Substitutions in an antibody Fv directed at a four-helix bundle protein

The target, a four-helix bundle protein from Acidobacteriota, has the sequence: MSIESEQLKERTMRFGLDVLCLIDTFPRTIAGDLVSRQIAKSATSVAANYRATCVARSRAEFIAKLGLVFEEADESEFWLDVAHRKPFGDRTEVKRIHLEARELRAIFGRSLGTARANAKRPRSVTNNQITK

The starting Fv has the sequence: VH: DVQLQESGPSLVKPSQTLSLTCSVTGDSIKGKIWSWIRKFPGNRLEYMGYVLSPTRVHYNPSLKSRISITRDTSKNQYYLDLNSVTTEDTATYYCANGGLKYWGQGTLVTVSA VL: DIVLTQSPATLSVTPGNSVSLSCRASQSIEDFLHWYQQKSHESPRLLIKYVTQSLSGIPSRFSGSGSGTDFTLSINSVETEDFGMYFCQQSFDPSRTFGGGTKLEIK

Co-folded model of the target and the binder:
Amino acid sequence: MSIESEQLKERTMRFGLDVLCLIDTFPRTIAGDLVSRQIAKSATSVAANYRATCVARSRAEFIAKLGLVFEEADESEFWLDVAHRKPFGDRTEVKRIHLEARELRAIFGRSLGTARANAKRPRSVTNNQITK
Amino acid sequence: DVQLQESGPSLVKPSQTLSLTCSVTGDSIKGKIWSWIRKFPGNRLEYMGYVLSPTRVHYNPSLKSRISITRDTSKNQYYLDLNSVTTEDTATYYCANGGLKYWGQGTLVTVSA
Amino acid sequence: DIVLTQSPATLSVTPGNSVSLSCRASQSIEDFLHWYQQKSHESPRLLIKYVTQSLSGIPSRFSGSGSGTDFTLSINSVETEDFGMYFCQQSFDPSRTFGGGTKLEIK
């Protein structure tokens, strides 16, 4: 487990928790309840699926799980943008967390692109670098 | 309408902890941001920080090592604790909601020996 | 931290005249700028939120303008009840800092 993956696990957990705190500031209306439910699901799924990505048992499983992380980050950005434009909730917290969703989406988009590029390369046979 | 009222000591000795309570009526404090602000004798306002939940607070960086803002939803109150005060912490302290529309009356706290 | 610089520090005006109070941010804060009035022995009063949105009960002689880094509070035909301190405040980030204030006083 790399230091970078542990830091990103913590960052995605914090993102999910920040969203759960944020939606407490949303109005108890049909629209507010809808947006609250949607971003609670997508934001906590970013954290859960990234955790699953870190323990993937194959390259194919890793790419599949990372794809889900990207999709949930993208959906989170969408719903936070809805909350920004309506507007809902504490506007400062919505903006802060919306920017974080955008940054996480970008991180996972790049990671997914790299992982897919690596999956198109033939697996290297073990060469002399590993021997003694 | 939401009403806020500060309570606590008006005189605190240097090096002690300043502790204030904000009592909120007319709305539940759960799920909302609640702020502390202070006004120094020179008419300068300082946003001290806020609490949203036990895990979501923000503190002014100039106060970060000394400040704690907490809440008790069962009493519908939130609190300010400011450690290791000096005479420079003499100010009028206000509680306010997240949008700074509803303010308490303010309480003058003097820090002197 | 985002710094808000208010100018002038003191503005002397004869009642009936109009004034403009300036607030400048150290970086863009979009429309996350709010204006407060504080009279002696009173709590601050929110006048205008998000640059232009007047609160209910605020006299129409108060208006806000600007965007990004430069913001103005205008008071048309100042009345004697308007004298006091005026503060801008940003909510663009969690620090939610205030400007240093402008004292509006009778000339």
């Amino acid at each position: 487990m790399s230091i970078e993956s542990e830091q990103l696990k913590e960052r995605t957990m914090r993102f999910g928790l920040d969203v759960l705190c944020l939606i407490d500031t949303f109005p108890r209306t049909i629209a507010g309840d809808l947006v609250s439910r949607q971003i609670a699901k997508s934001a906590t799924s970013v954290a859960a699926n990234y955790r699953a990505t870190c323990v993937a048992r194959s390259r194919a499983e890793f790419i599949a799980k990372l794809g889900l992380v990207f999709e949930e980050a993208d959906e989170s950005e969408f719903w936070l943008d809805v909350a920004h434009r309506k507007p809902f909730g504490d506007r400062t917290e919505v903006k802060r967390i919306h920017l974080e969703a955008r940054e996480l989406r970008a991180i996972f988009g790049r990671s997914l692109g790299t992982a897919r590029a690596n999956a198109k390369r033939p697996r290297s046979v073990t060469n002399n670098q590993i021997t003694k | 309408d939401v009403q806020l009222q500060e309570s606590g000591p008006s005189l605190v000795k240097p090096s002690q902890t300043l502790s204030l309570t904000c009592s909120v009526t007319g709305d539940s404090i759960k799920g909302k941001i609640w702020s502390w602000i202070r006004k120094f004798p020179g008419n300068r306002l300082e946003y001290m920080g806020y609490v949203l939940s036990p895990t979501r607070v923000h503190y002014n960086p100039s106060l970060k090592s000394r400040i704690s803002i907490t809440r008790d939803t069962s009493k519908n109150q939130y609190y300010l604790d400011l450690n290791s005060v000096t005479t420079e912490d003499t100010a009028t302290y206000y509680c306010a909601n997240g949008g700074l529309k509803y303010w308490g009356q303010g309480t003058l706290v003097t820090v002197s020996a | 931290d985002i710094v808000l610089t208010q100018s002038p520090a003191t503005l002397s005006v004869t009642p009936g005249n109009s004034v403009s109070l300036s607030c400048r941010a150290s970086q863009s804060i979009e429309d996350f700028l709010h204006w407060y009035q504080q009279k002696s022995h009173e709590s601050p009063r929110l006048l205008i939120k998000y640059v232009t949105q007047s609160l209910s009960g605020i006299p129409s002689r108060f208006s806000g303008s600007g965007s990004g880094t430069d913001f103005t509070l205008s008071i048309n035909s100042v009345e004697t009840e308007d004298f006091g301190m005026y503060f801008c405040q940003q909510s663009f980030d969690p620090s939610r800092t205030f400007g240093g204030g402008t004292k509006l006083e009778i000339k």

The site is largely helical. On one side, the heavy chain meets Cys21, Thr25, Glu93 and the loop residue Asp90. On the other, the light chain reaches Asp90, Thr92 and the basic residues Arg91, Lys95 and Arg96. Antibody residues carry the prefix H: or L: and are numbered sequentially along each chain, while target residues have no prefix.

All structures and binding effects described here come from computation, and none has been measured. Each variant is made from, and compared with, the best design so far, called the baseline.

1. L:E30T is predicted to weaken binding greatly. In CDR-L1, L:Glu30 forms a salt bridge with Lys95, which a short, neutral threonine cannot do. The variant has no reliable modelled pose, so the lost charge pair is only a possible cause. The starting design remains the baseline.

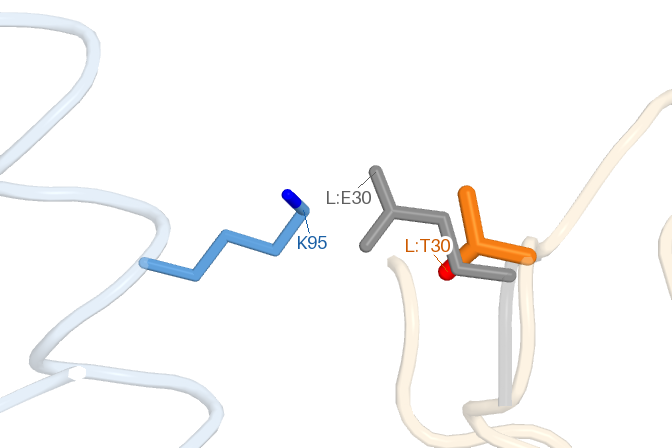
L:E30T near Lys95, overlaid on the baseline pose, with the old side chain gray, the new one orange and target residues blue. Each close-up shows one of several predicted models, with close polar atoms joined by dashes; the text follows the consensus of the predictions, so the two can differ.

2. H:R56F/L:F32W is predicted to strengthen binding greatly and becomes the baseline. In CDR-H2, H:Arg56 packs on Cys21 and pairs with Glu93, but lies near the like-charged Arg96. Phenylalanine removes both charge interactions and lies against Asp18, Cys21, Glu93 and Ile97. In CDR-L1, the larger L:Trp32 keeps the contacts with Arg91 and Lys95 and adds His84. Elsewhere, L:Pro94 gains contact with Thr92, while the salt bridges from L:Glu30 to Lys95 and L:Asp31 to Arg91 disappear. Broader packing and less repulsion probably outweigh these losses, though neither substitution can be credited alone.

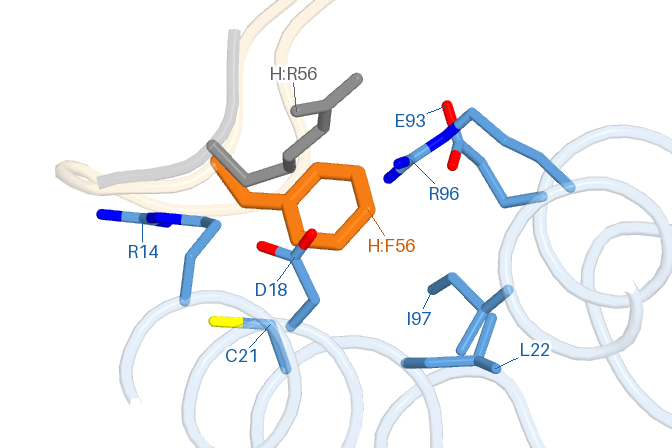
H:R56F with Asp18, Cys21, Glu93, Arg96 and Ile97.

3. H:Y50Q/H:F56Y/L:P94M/L:R96K is predicted to weaken binding sharply. In the baseline, H:Tyr50 of CDR-H2 packs against Glu93 and hydrogen-bonds to it. In CDR-L3, L:Pro94 rests on Thr92 and Arg96, and L:Arg96 pairs with Asp90. These residues and H:Phe56 change at once, and the complex cannot be modelled with confidence, so the cause is unresolved.

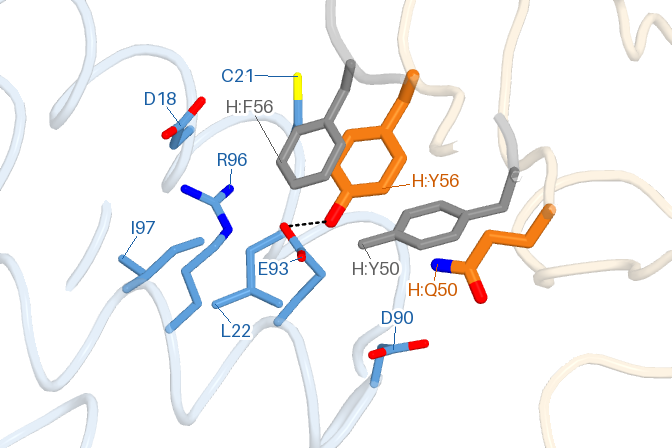
H:F56Y and H:Y50Q with Asp18, Cys21, Asp90, Glu93 and Ile97.

4. L:S91A is predicted to weaken binding. This CDR-L3 position hydrogen-bonds to Thr92 through the backbone, and the bond survives with alanine. The contacts therefore do not explain why removing the hydroxyl is unfavorable. Serine stays.

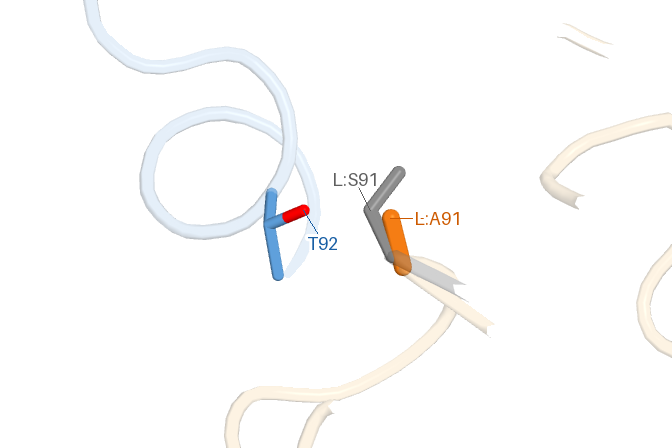
L:S91A beside Thr92.

5. With H:L52F, binding is predicted to weaken greatly. H:Leu52 of CDR-H2 packs against Cys21 and Thr25, whereas the variant finds no dependable pose. Both side chains are hydrophobic, which suggests that shape matters: a rigid ring may not fit where a branched leucine does.

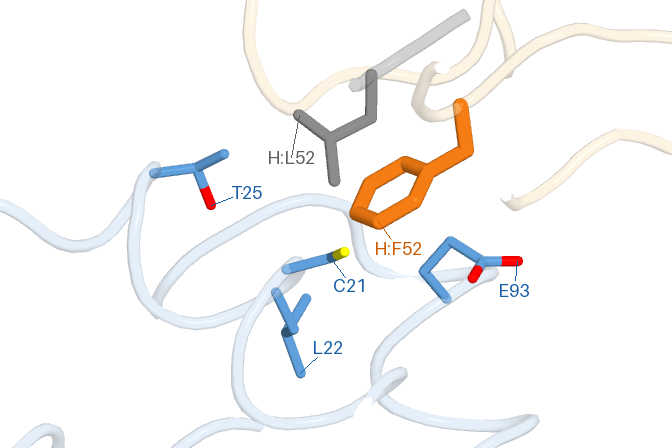
H:L52F with Cys21, Leu22, Thr25 and Glu93.

6. H:G31R/L:W32N/L:D93E/L:R96Y is predicted to weaken binding severely. H:Gly31 of CDR-H1 only grazes Asp24 and Thr25, and L:Asp93 of CDR-L3 only brushes Thr92. The other two substitutions remove the ring that covers His84, Arg91 and Lys95 and the charge that pairs with Asp90. These are the likelier causes, but the variant's placement is too uncertain to tell.

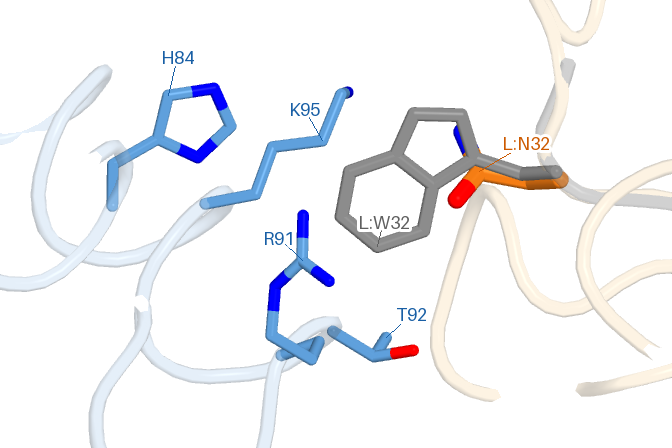
L:W32N overlaid on the baseline pose, with His84, Arg91, Thr92 and Lys95.

7. For L:D93R/L:R96S, the prediction is much weaker binding. Serine can neither reproduce the salt bridge from L:Arg96 to Asp90 nor offer the same long surface to Thr92. No convincing pose emerges, so an arginine at the peripheral position L:93 apparently does not compensate.

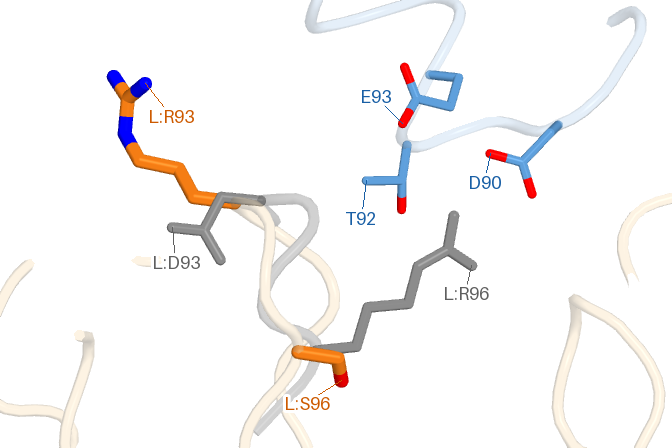
L:R96S and L:D93R overlaid on the baseline pose, with Asp90, Thr92 and Glu93.

8. L:R96G is predicted to weaken binding greatly. Glycine removes the side chain that engages Asp90 and Thr92, and the modelled complex becomes unreliable. This single substitution shows that the predictions depend on L:Arg96, probably for both its charge and its reach, although glycine may also loosen the loop.

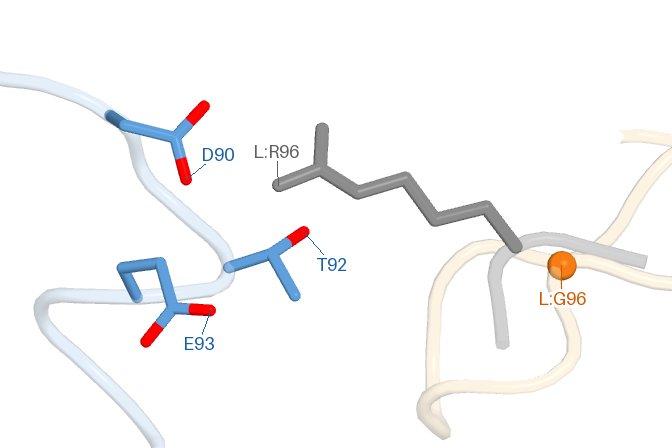
L:R96G overlaid on the baseline pose, with Asp90, Thr92 and Glu93.

9. H:G31A/H:L52W/L:Y50L/L:S91R is predicted to weaken binding markedly. H:Gly31 and the CDR-L2 residue L:Tyr50, at the edge of Arg91, make little contact in the baseline. By contrast, H:Leu52 and L:Ser91 sit directly against the target, and both become much larger. Crowding is plausible, but there is no trustworthy pose in which to check it.

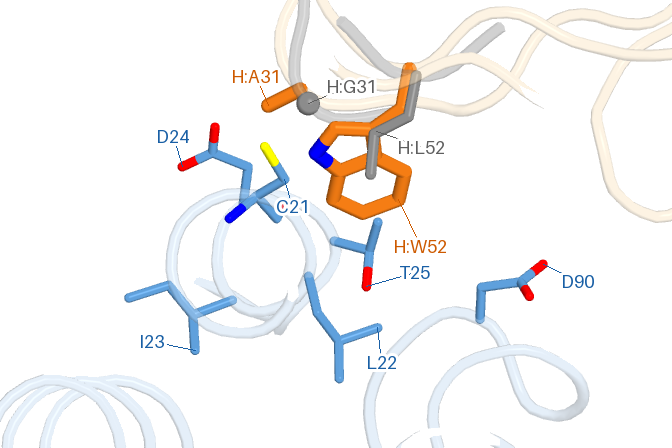
H:L52W and H:G31A overlaid on the baseline pose, with Cys21, Asp24, Thr25 and Asp90.

10. Binding is predicted to weaken greatly with H:G31H/H:I33S. In CDR-H1, H:Ile33 packs against Asp90, and serine offers far less surface for this. Histidine also adds bulk where glycine skims Asp24 and Thr25. Either could account for the lack of a well-defined complex.

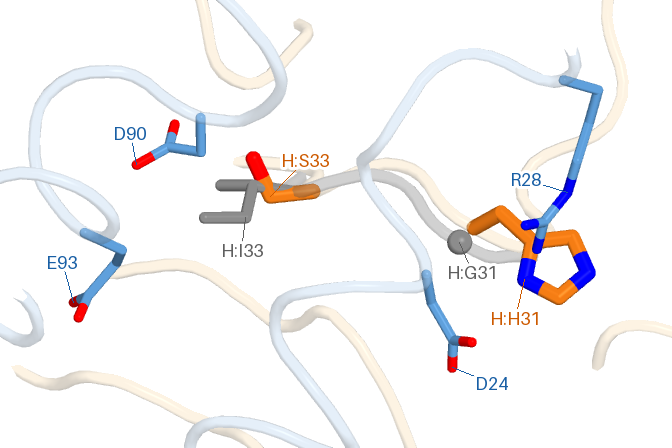
H:G31H and H:I33S overlaid on the baseline pose, with Asp24, Arg28, Asp90 and Glu93.

11. H:L52R/L:S91K is predicted to weaken binding drastically. Long, positive side chains replace the leucine on Cys21 and Thr25 and the serine at Thr92. Those partners are all uncharged, so size and the cost of burying charge may both count against the variant, whose pose is uncertain.

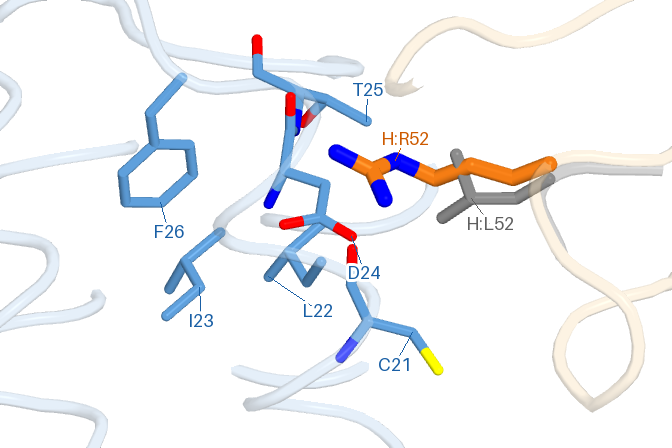
H:L52R overlaid on the baseline pose, with Cys21, Leu22, Asp24 and Thr25.

12. H:Y50W is predicted to weaken binding greatly. H:Tyr50 both packs on Glu93 and hydrogen-bonds to it. Tryptophan is wider and holds its hydrogen-bond donor in a different place, which may be why the variant cannot be placed reliably on the target.

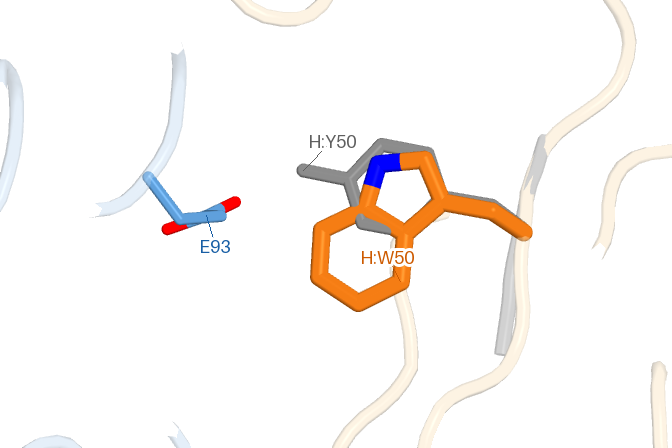
H:Y50W overlaid on the baseline pose, beside Glu93.

13. L:F92W is predicted to strengthen binding and becomes the baseline. In CDR-L3, L:Phe92 packs against Lys95. Tryptophan keeps this contact and adds a hydrogen bond involving the backbone. A broad ring suits the long aliphatic stem of lysine, and that fit together with the new bond probably explains the gain.

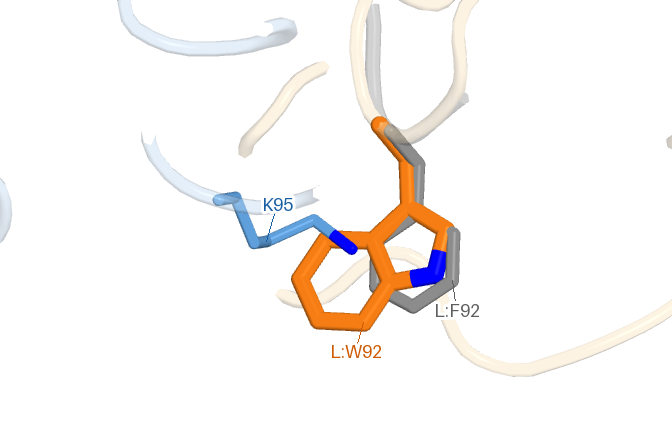
L:F92W beside Lys95.

14. H:I33V/H:T55S is predicted to weaken binding greatly. Each side chain loses just one methyl group. H:Val33 still packs on Asp90, and in CDR-H2, H:Ser55 keeps the faint contact of threonine with Cys21 but loses that with Arg14. Looser packing may contribute, though such small contact changes do not explain so large an effect.

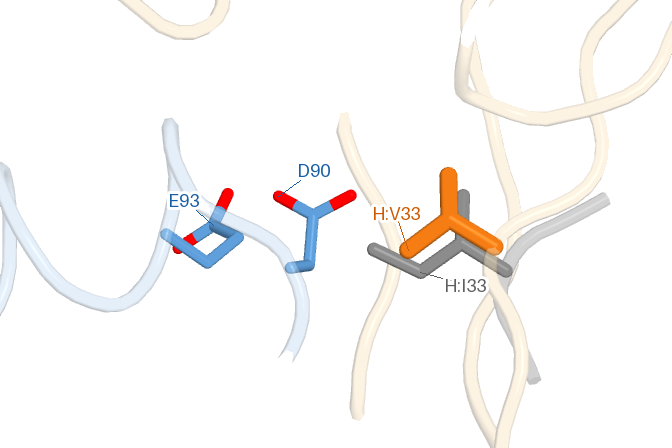
H:I33V with Asp90 and Glu93.

15. With H:F56V/L:W92Q, binding is predicted to weaken steeply. Valine is probably too short to span Asp18, Cys21, Glu93 and Ile97, and glutamine offers Lys95 no ring. The variant has no credible pose, and the two effects cannot be separated.

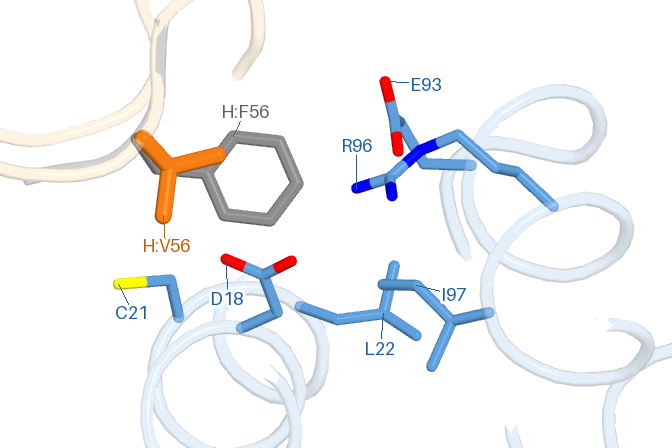
H:F56V overlaid on the baseline pose, with Asp18, Cys21, Glu93 and Ile97.

16. H:I33L/H:T55I/H:G99N/L:Y50E is predicted to strengthen binding and becomes the baseline. Where H:Thr55 scarcely reaches Arg14 and Cys21, H:Ile55 packs on Leu17 and Cys21 and makes a backbone hydrogen bond with Arg14. L:Glu50 turns the packing of tyrosine on Arg91 into a salt bridge. H:Leu33 preserves the contact with Asp90, and position H:99 in CDR-H3 has no persistent target contact before or after. The new nonpolar contacts and charge pair are the likely sources of the gain, but neither is tested alone.

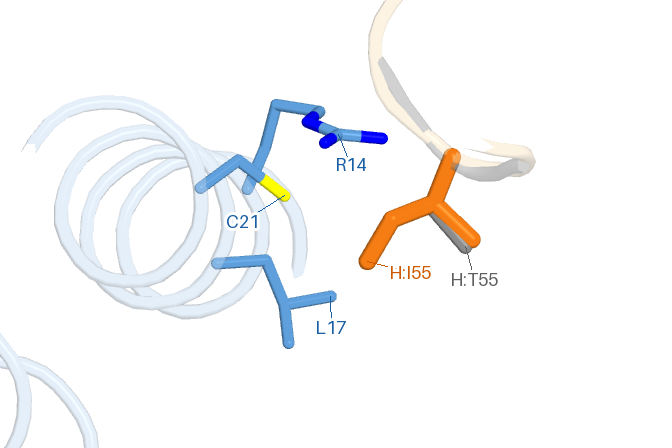
H:T55I with Arg14, Leu17 and Cys21.

17. H:F56V/L:S91Q is predicted to weaken binding greatly. The ring that reaches from Cys21 to Ile97 is again removed, and a longer side chain replaces the serine at Thr92. The complex is too poorly defined to show which matters more, and the baseline stands.

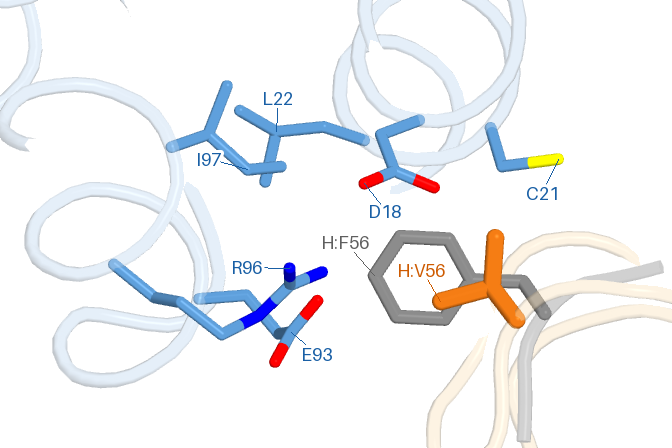
H:F56V with Asp18, Cys21, Glu93, Arg96 and Ile97.

The best design is variant 16, which carries H:I33L/H:T55I/H:R56F/H:G99N/L:F32W/L:Y50E/L:F92W. Its interface is modelled with confidence, and it is predicted to bind much more strongly than the starting Fv.

Its sequence is: VH: DVQLQESGPSLVKPSQTLSLTCSVTGDSIKGKLWSWIRKFPGNRLEYMGYVLSPIFVHYNPSLKSRISITRDTSKNQYYLDLNSVTTEDTATYYCANGNLKYWGQGTLVTVSA VL: DIVLTQSPATLSVTPGNSVSLSCRASQSIEDWLHWYQQKSHESPRLLIKEVTQSLSGIPSRFSGSGSGTDFTLSINSVETEDFGMYFCQQSWDPSRTFGGGTKLEIK

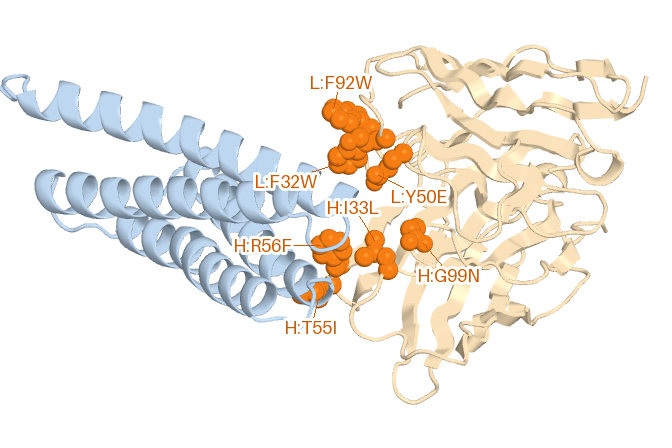
The final complex, with the target pale blue, the binder pale orange and side chains that differ from the start as orange spheres.

Against this target, the predictions favor close-fitting nonpolar side chains around Cys21: leucine at H:52, isoleucine at H:55 and phenylalanine at H:56. Over His84, Arg91 and Lys95 they favor tryptophans at L:32 and L:92. The polar partners in the best design are L:Arg96 for Asp90, H:Tyr50 for Glu93, L:Ser91 for Thr92 and L:Glu50 for Arg91, with H:Leu33 and L:Pro94 adding packing. The preferences at H:33, H:55, H:56, L:32, L:50 and L:94 rest only on combined substitutions.

The predictions argue against a bulkier residue at H:52, tryptophan at H:50, and replacing L:Ser91 or L:Arg96. With less certainty, they also disfavor trimming H:33, H:55 or the aromatic rings, and enlarging H:Gly31. L:Glu30 is worth keeping, since threonine there is predicted to weaken the starting design, although its salt bridge is absent from the final model.